The target is a four helix bundle protein from Bacteroidales.

Target sequence: MAMMKDDISHEEYRSKLANVADIAVSYINTGNGYFRMRDAFNQLAEQCGANKGINDEATVGRRKLLAQSVCIECISRLSSHSNDRLQGELYVIAEDISPRRGRHR

Starting nanobody, numbered sequentially along the chain: QLQLVESGGGLVQPGGSLRLSCEASGFTDTSAASYWYRQAPGKQRELVAFIGSGGRTDYADSVKGRFTISRDNAKNTVYLQMNSLRPEDTAIYYCAKLEYPDGKRTRYWGKGTPVTVSS

A model of the two together, with the target as the first chain:
Amino acid sequence: MAMMKDDISHEEYRSKLANVADIAVSYINTGNGYFRMRDAFNQLAEQCGANKGINDEATVGRRKLLAQSVCIECISRLSSHSNDRLQGELYVIAEDISPRRGRHR
Amino acid sequence: QLQLVESGGGLVQPGGSLRLSCEASGFTDTSAASYWYRQAPGKQRELVAFIGSGGRTDYADSVKGRFTISRDNAKNTVYLQMNSLRPEDTAIYYCAKLEYPDGKRTRYWGKGTPVTVSS
Repeated sequence: MAMMKDDISHEEYRSKLANVADIAVSYINTGNGYFRMRDAFNQLAEQCGANKGINDEATVGRRKLLAQSVCIECISRLSSHSNDRLQGELYVIAEDISPRRGRHR
Repeated sequence: QLQLVESGGGLVQPGGSLRLSCEASGFTDTSAASYWYRQAPGKQRELVAFIGSGGRTDYADSVKGRFTISRDNAKNTVYLQMNSLRPEDTAIYYCAKLEYPDGKRTRYWGKGTPVTVSS
């Protein structure tokens, strides 16, 4: 929670997390909306401060914690297998940080 | 051991087409999730096309209807068919693919293939 409260209230965070979870469940069940899920995840990561690690490794770590929180939010709505698959895909998204200041990736 | 080699980039006029290929070697799962990214000079790298392990595809809004990702598992190759190309599509295009060495999920990257759309 502390890492997730930079510029967003607790109530607002929970609402946005639930929204990301809804998109994620829909994606896993239908196979559609990968980009919609990625964009919702990245927007929440920016708003909750997950992108503010002191280096790339710390930033990825914070984003993986957010991915875990999405999967927990989905736990009663997906099979164990589907939840594991979702975590793997959200981890790929979490690792996908753009090089904003580097000259090379 | 693990290698991705993109090919098929080049110079093309607006409205033209190109087909990019990404040949994988050393990968054990030919159906693993695969990605096409692009990066224009001075811009952030962006994902433009995705194909999941189940064969489902998705695209960035900027390329929907013009780009098609596909996979040939027998050739261990992923393709990006790019039609109705625009100058805004000018970028270096990179493929990426998942592999699980020692059980750890790792994303591997190619070196990229340049695409220039210009008259």

All structures and binding outcomes described here are computational predictions, and none has been measured.

The first step was D58I, in CDR2 of the nanobody. The aspartate lay against target Y34 and F35 and hydrogen-bonded to their backbone. The variant was a far poorer predicted binder, with no reliable placement on the target. An isoleucine side chain cannot accept hydrogen bonds, so the replacement probably removed an anchor.

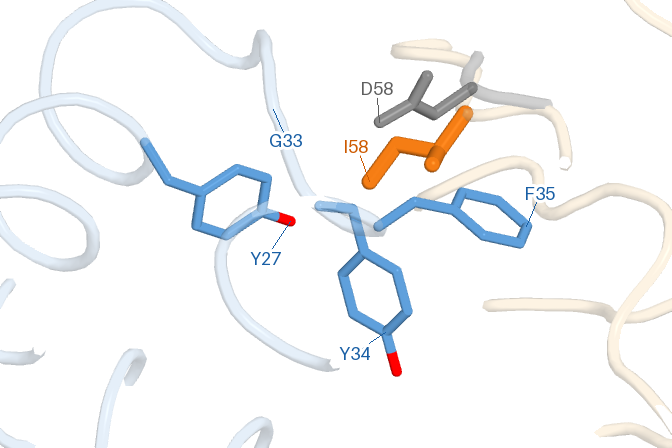
D58I laid onto the parent's pose, with the old side chain gray, the new one orange, and target Y27, G33, Y34 and F35 blue. Only one of the repeated predictions is pictured each time, with dashes for its possible hydrogen bonds; the discussion ignores those that don't recur across predictions.

In CDR3, L98F replaced a leucine that rested on target V92. The predicted effect was strongly negative, and the binding geometry became uncertain. The rigid ring may be too bulky for this space.

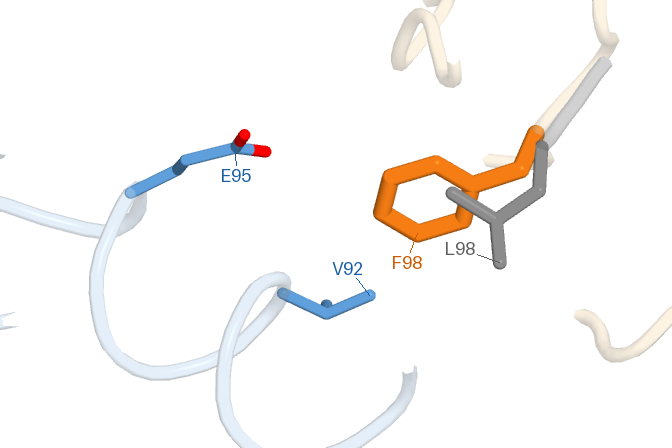
L98F beside target V92 and E95.

L98V put a smaller side chain at the same contact with target V92. It was predicted to destabilize the complex greatly and gave no dependable pose. Valine may fall short of its partner, suggesting that shape matters here as well as hydrophobicity.

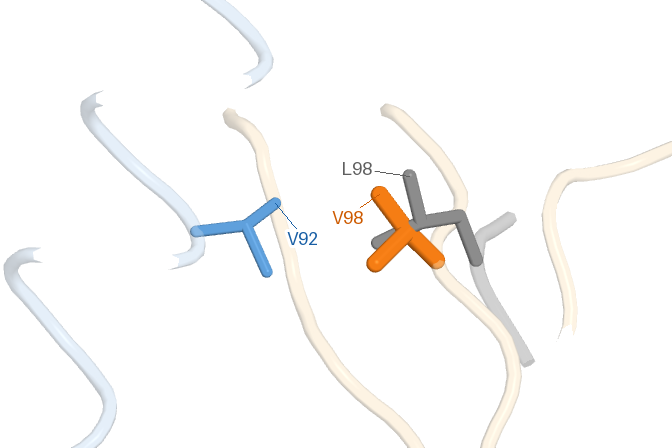
L98V laid onto the parent's pose, with target V92.

R107T replaced a CDR3 arginine that lay across target V92 and formed a salt bridge with D96. The result was a much poorer predicted binder whose contacts could not be assigned. Threonine has neither the charge nor, presumably, the reach to engage both residues.

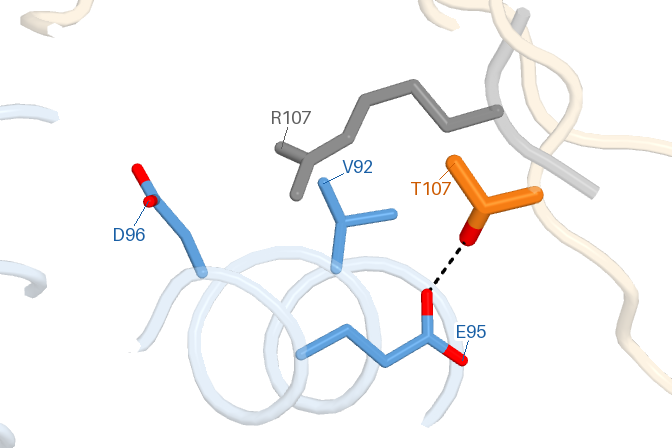
R107T with target V92, E95 and D96.

R105W changed another CDR3 arginine, which touched target G88 and Y91. The predicted effect was strongly positive, and the variant became the parent sequence. The tryptophan lay against target R85 and G88 and hydrogen-bonded to D84, including its backbone. Elsewhere, binder R107 gained a salt bridge with target E95, and binder Q44 shifted from target S98 to P99. Glycine leaves a shallow patch on a helix, which a flat indole ring may cover well.

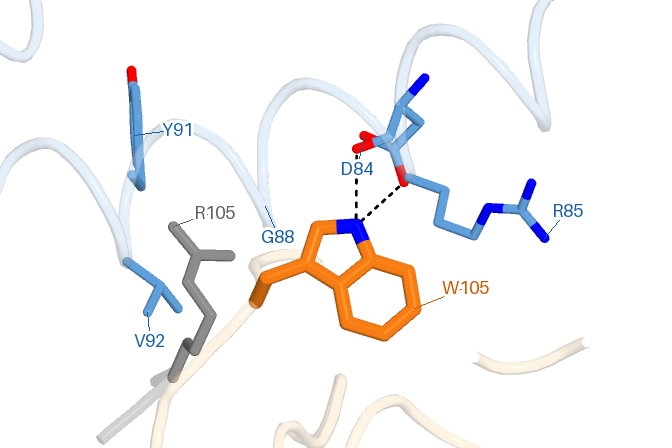
R105W with target D84, R85, G88, Y91 and V92.

Next came R107L, at an arginine that now paired with both E95 and D96 of the target while touching V92. This variant was a poorer predicted binder. Leucine kept the V92 contact, and binder L98 gained one with target G88, but the salt bridges disappeared. Binder Y37 also lost its hydrogen bond and packing with target D96, and binder Q44 left target P99. The arginine thus seems to help hold that edge of the interface closed.

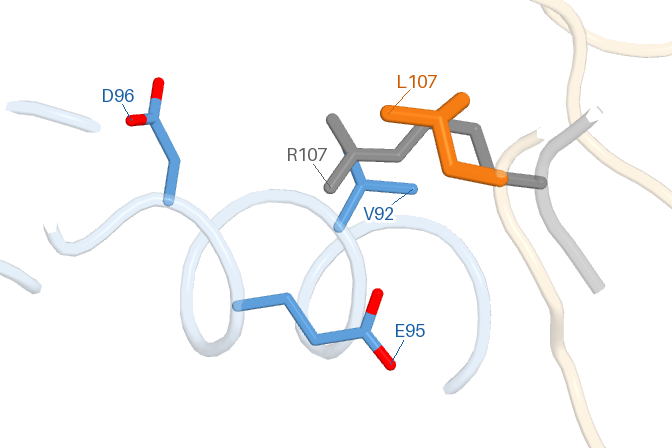
R107L with target V92, E95 and D96.

L98D put an acid in place of the leucine, which in this parent sequence touched target E89 and V92. The replacement was predicted to destabilize the complex severely, and no clear binding mode emerged. A carboxylate would probably be costly to bury against V92 and be repelled by E89.

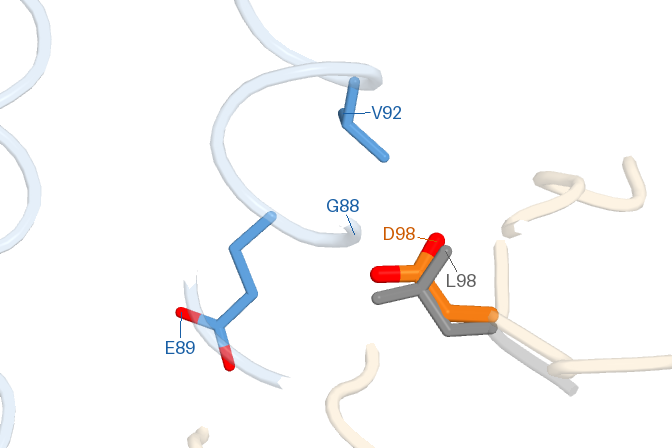
L98D laid onto the parent's pose, with target G88, E89 and V92.

R107N offered a short, neutral amide where arginine met target V92, E95 and D96. Its predicted effect was large and negative, with the pose left in doubt. Polarity alone apparently could not substitute for the long, charged side chain.

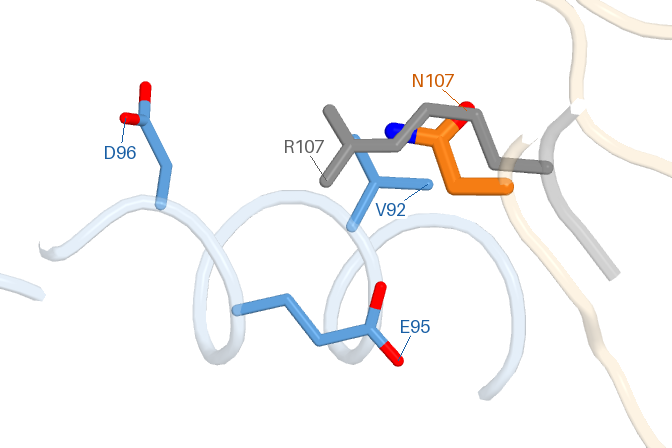
R107N with target V92, E95 and D96.

The following step combined R56T, at a CDR2 residue touching target G31, with L98K, at the contact with target E89 and V92. Together they made a far poorer predicted binder that could not be placed reliably. Burying lysine beside V92 may have cost more than any attraction to E89 returned, although the effects of the two replacements cannot be separated.

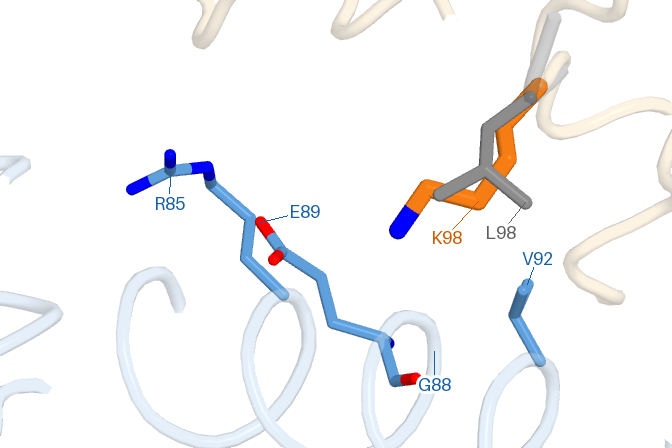
L98K with target R85, G88, E89 and V92.

Y59V and W105R were then made together. Y59, in CDR2, only grazed target F35, whereas W105 engaged target D84, R85 and G88. The predicted effect was roughly neutral, and the parent sequence was retained. V59 remained marginal to the interface. R105 touched target G88 and V92 and formed a salt bridge with E95, though it came near the like charge of K64. The result is surprising given the earlier gain from tryptophan. The new salt bridge or V59 may have compensated, but the contacts do not settle the matter.

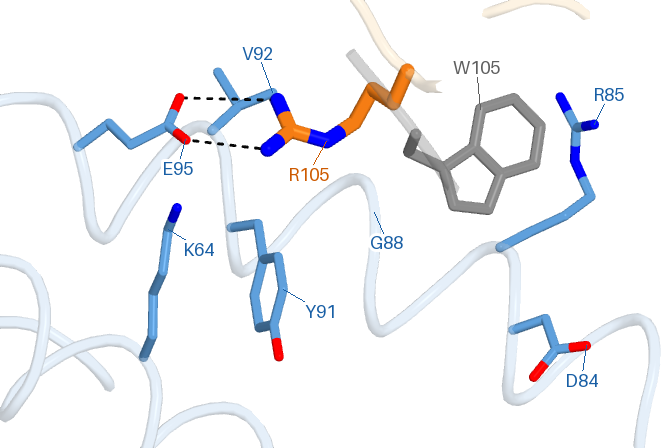
W105R with target K64, D84, R85, G88, V92 and E95.

D58V replaced the aspartate that bonded to the backbone of target Y34 and F35. It was predicted to destabilize the complex greatly, leaving no trustworthy arrangement of the partners. Like isoleucine, valine presumably left those backbone groups without a polar partner.

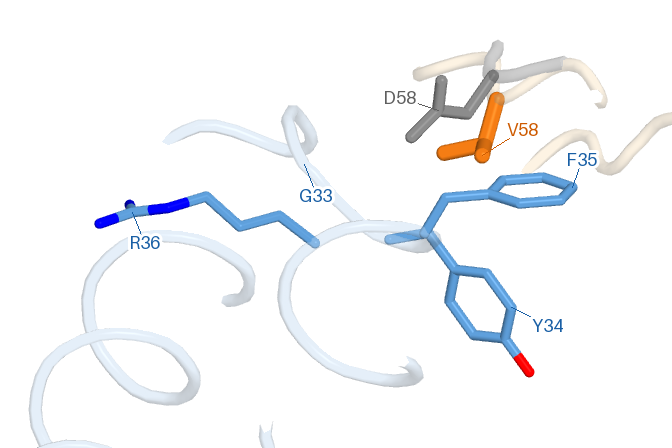
D58V laid onto the parent's pose, with target G33, Y34, F35 and R36.

R107K exchanged one basic residue for another at the contact with target V92, E95 and D96. The variant was a much poorer predicted binder, and its interface was unresolved. Charge alone appears insufficient, perhaps because arginine's broad guanidinium group can span two carboxylates. The contacts do not explain why lysine fared worse than leucine.

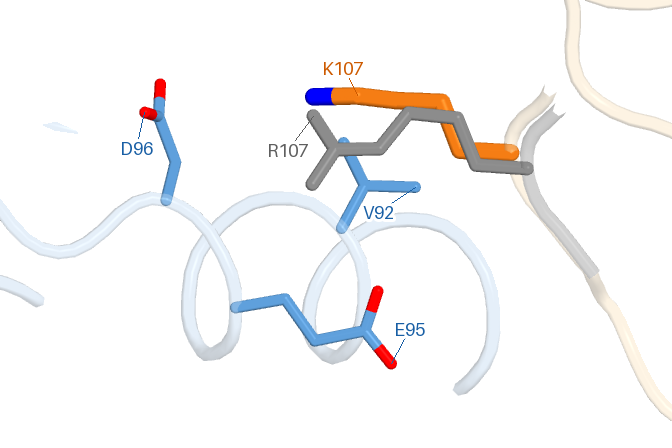
R107K with target V92, E95 and D96.

In CDR1, Y35F removed the hydroxyl from a tyrosine that leaned on target V92. The predicted effect was strongly negative, and no convincing pose was found. The hydroxyl had shown no hydrogen bond to the target, so the contacts leave this sensitivity unexplained.

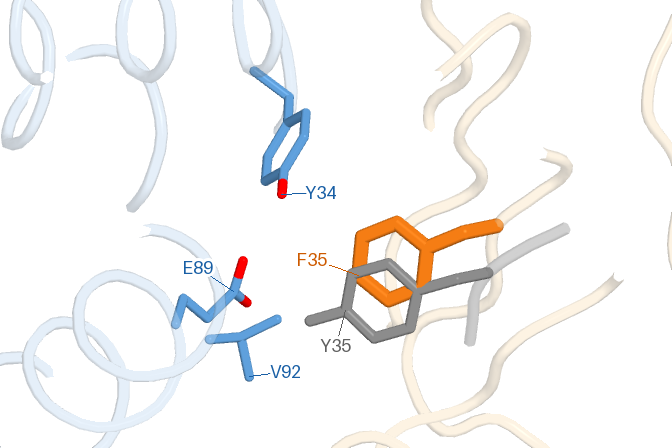
Y35F with target Y34, E89 and V92.

Another step paired D58P, at the backbone contact with target Y34 and F35, with R107D, at the salt bridges to target E95 and D96. This gave a far poorer predicted binder with no well-defined orientation. Proline lacks aspartate's carboxylate, and D107 would face two acids, so either replacement or both could be responsible.

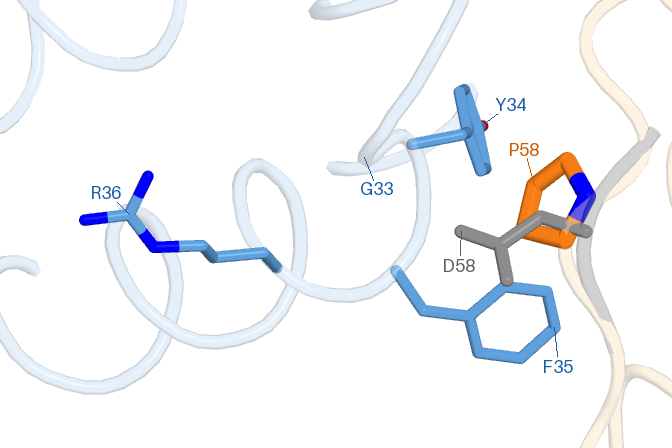
D58P laid onto the parent's pose, with target G33, Y34, F35 and R36.

L98N set a polar residue of similar size where leucine met target E89 and V92. It was predicted to destabilize the complex markedly, and the new contacts were uncertain. Together with the other replacements here, this suggests a site that needs both the nonpolar surface and the shape of leucine.

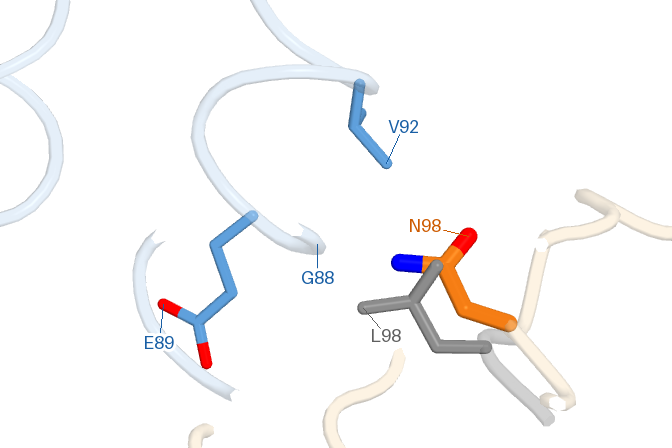
L98N laid onto the parent's pose, with target G88, E89 and V92.

A33P altered a CDR1 alanine that only brushed target E89. The variant was a better predicted binder and became the parent sequence. Proline made the same glancing contact, so direct interactions do not account for the gain. It may instead have stiffened the loop in a suitable conformation.

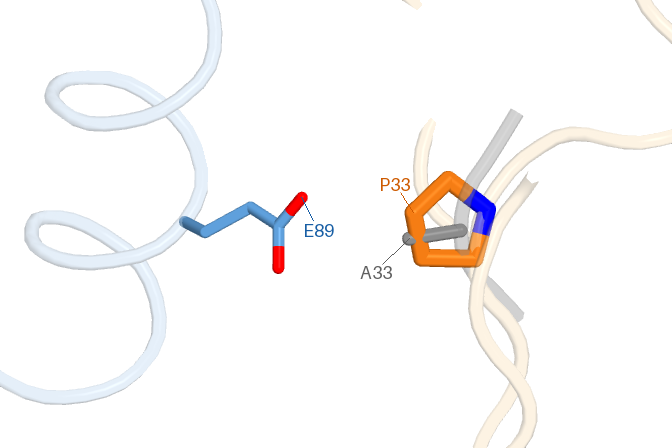
A33P beside target E89.

Y100R and D102G were introduced together in CDR3. Y100 hydrogen-bonded to target D84, while D102 had no persistent partner on the target. The pair was predicted to stabilize the complex, and both were kept. R100 formed a salt bridge with D84, and G102 still made no lasting contact. The new ion pair is a plausible cause, but removing the charge or loosening the loop at position 102 may also have contributed.

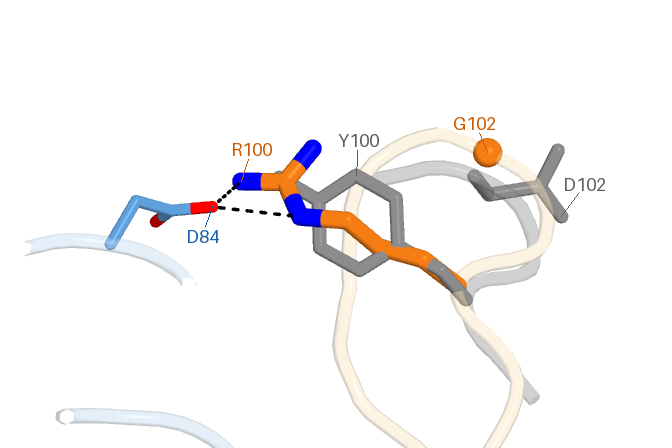
Y100R and D102G with target D84.

The best design overall carried A33P, Y100R, D102G and R105W. It was a far better predicted binder than the start, and its interface was modelled with confidence.

Final sequence: QLQLVESGGGLVQPGGSLRLSCEASGFTDTSAPSYWYRQAPGKQRELVAFIGSGGRTDYADSVKGRFTISRDNAKNTVYLQMNSLRPEDTAIYYCAKLERPGGKWTRYWGKGTPVTVSS

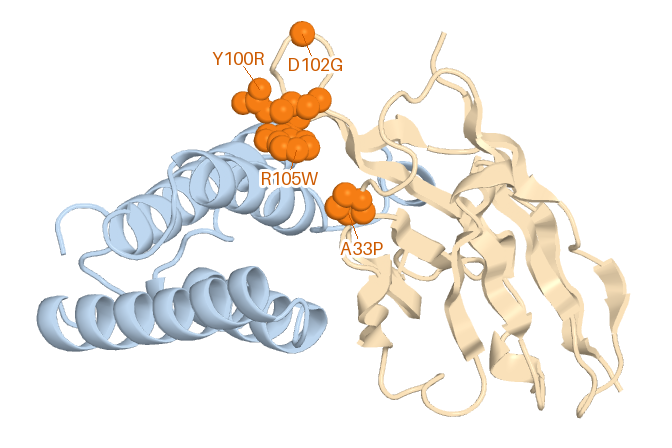
The whole final complex, with the target pale blue, the binder pale orange, and side chains that differ from the start as orange spheres.

The predictions favor a binder that covers target V92 closely and meets the acids around it with arginines. At the centre, they favor leucine at binder position 98 and tyrosine, with its hydroxyl, at 35. Binder R107 should reach target E95 and D96, and binder D58 should hydrogen-bond to the backbone of target Y34 and F35. Tryptophan at 105 suits the surface from target D84 to G88, although arginine did about as well when accompanied by V59. Proline is favored at 33, as is R100 near target D84 in combination with G102.

Other modelled contacts were never varied, so their preferences remain open. Binder Y37 meets target D96, binder Q44 meets target S98 and P99, and binder L47, F50 and A60 cover the target's aromatic patch of Y27, Y34 and F35. The predictions argue against nonpolar residues at binder position 58, against larger, smaller or polar substitutes for L98, against phenylalanine at 35, and against exchanging R107, even for lysine.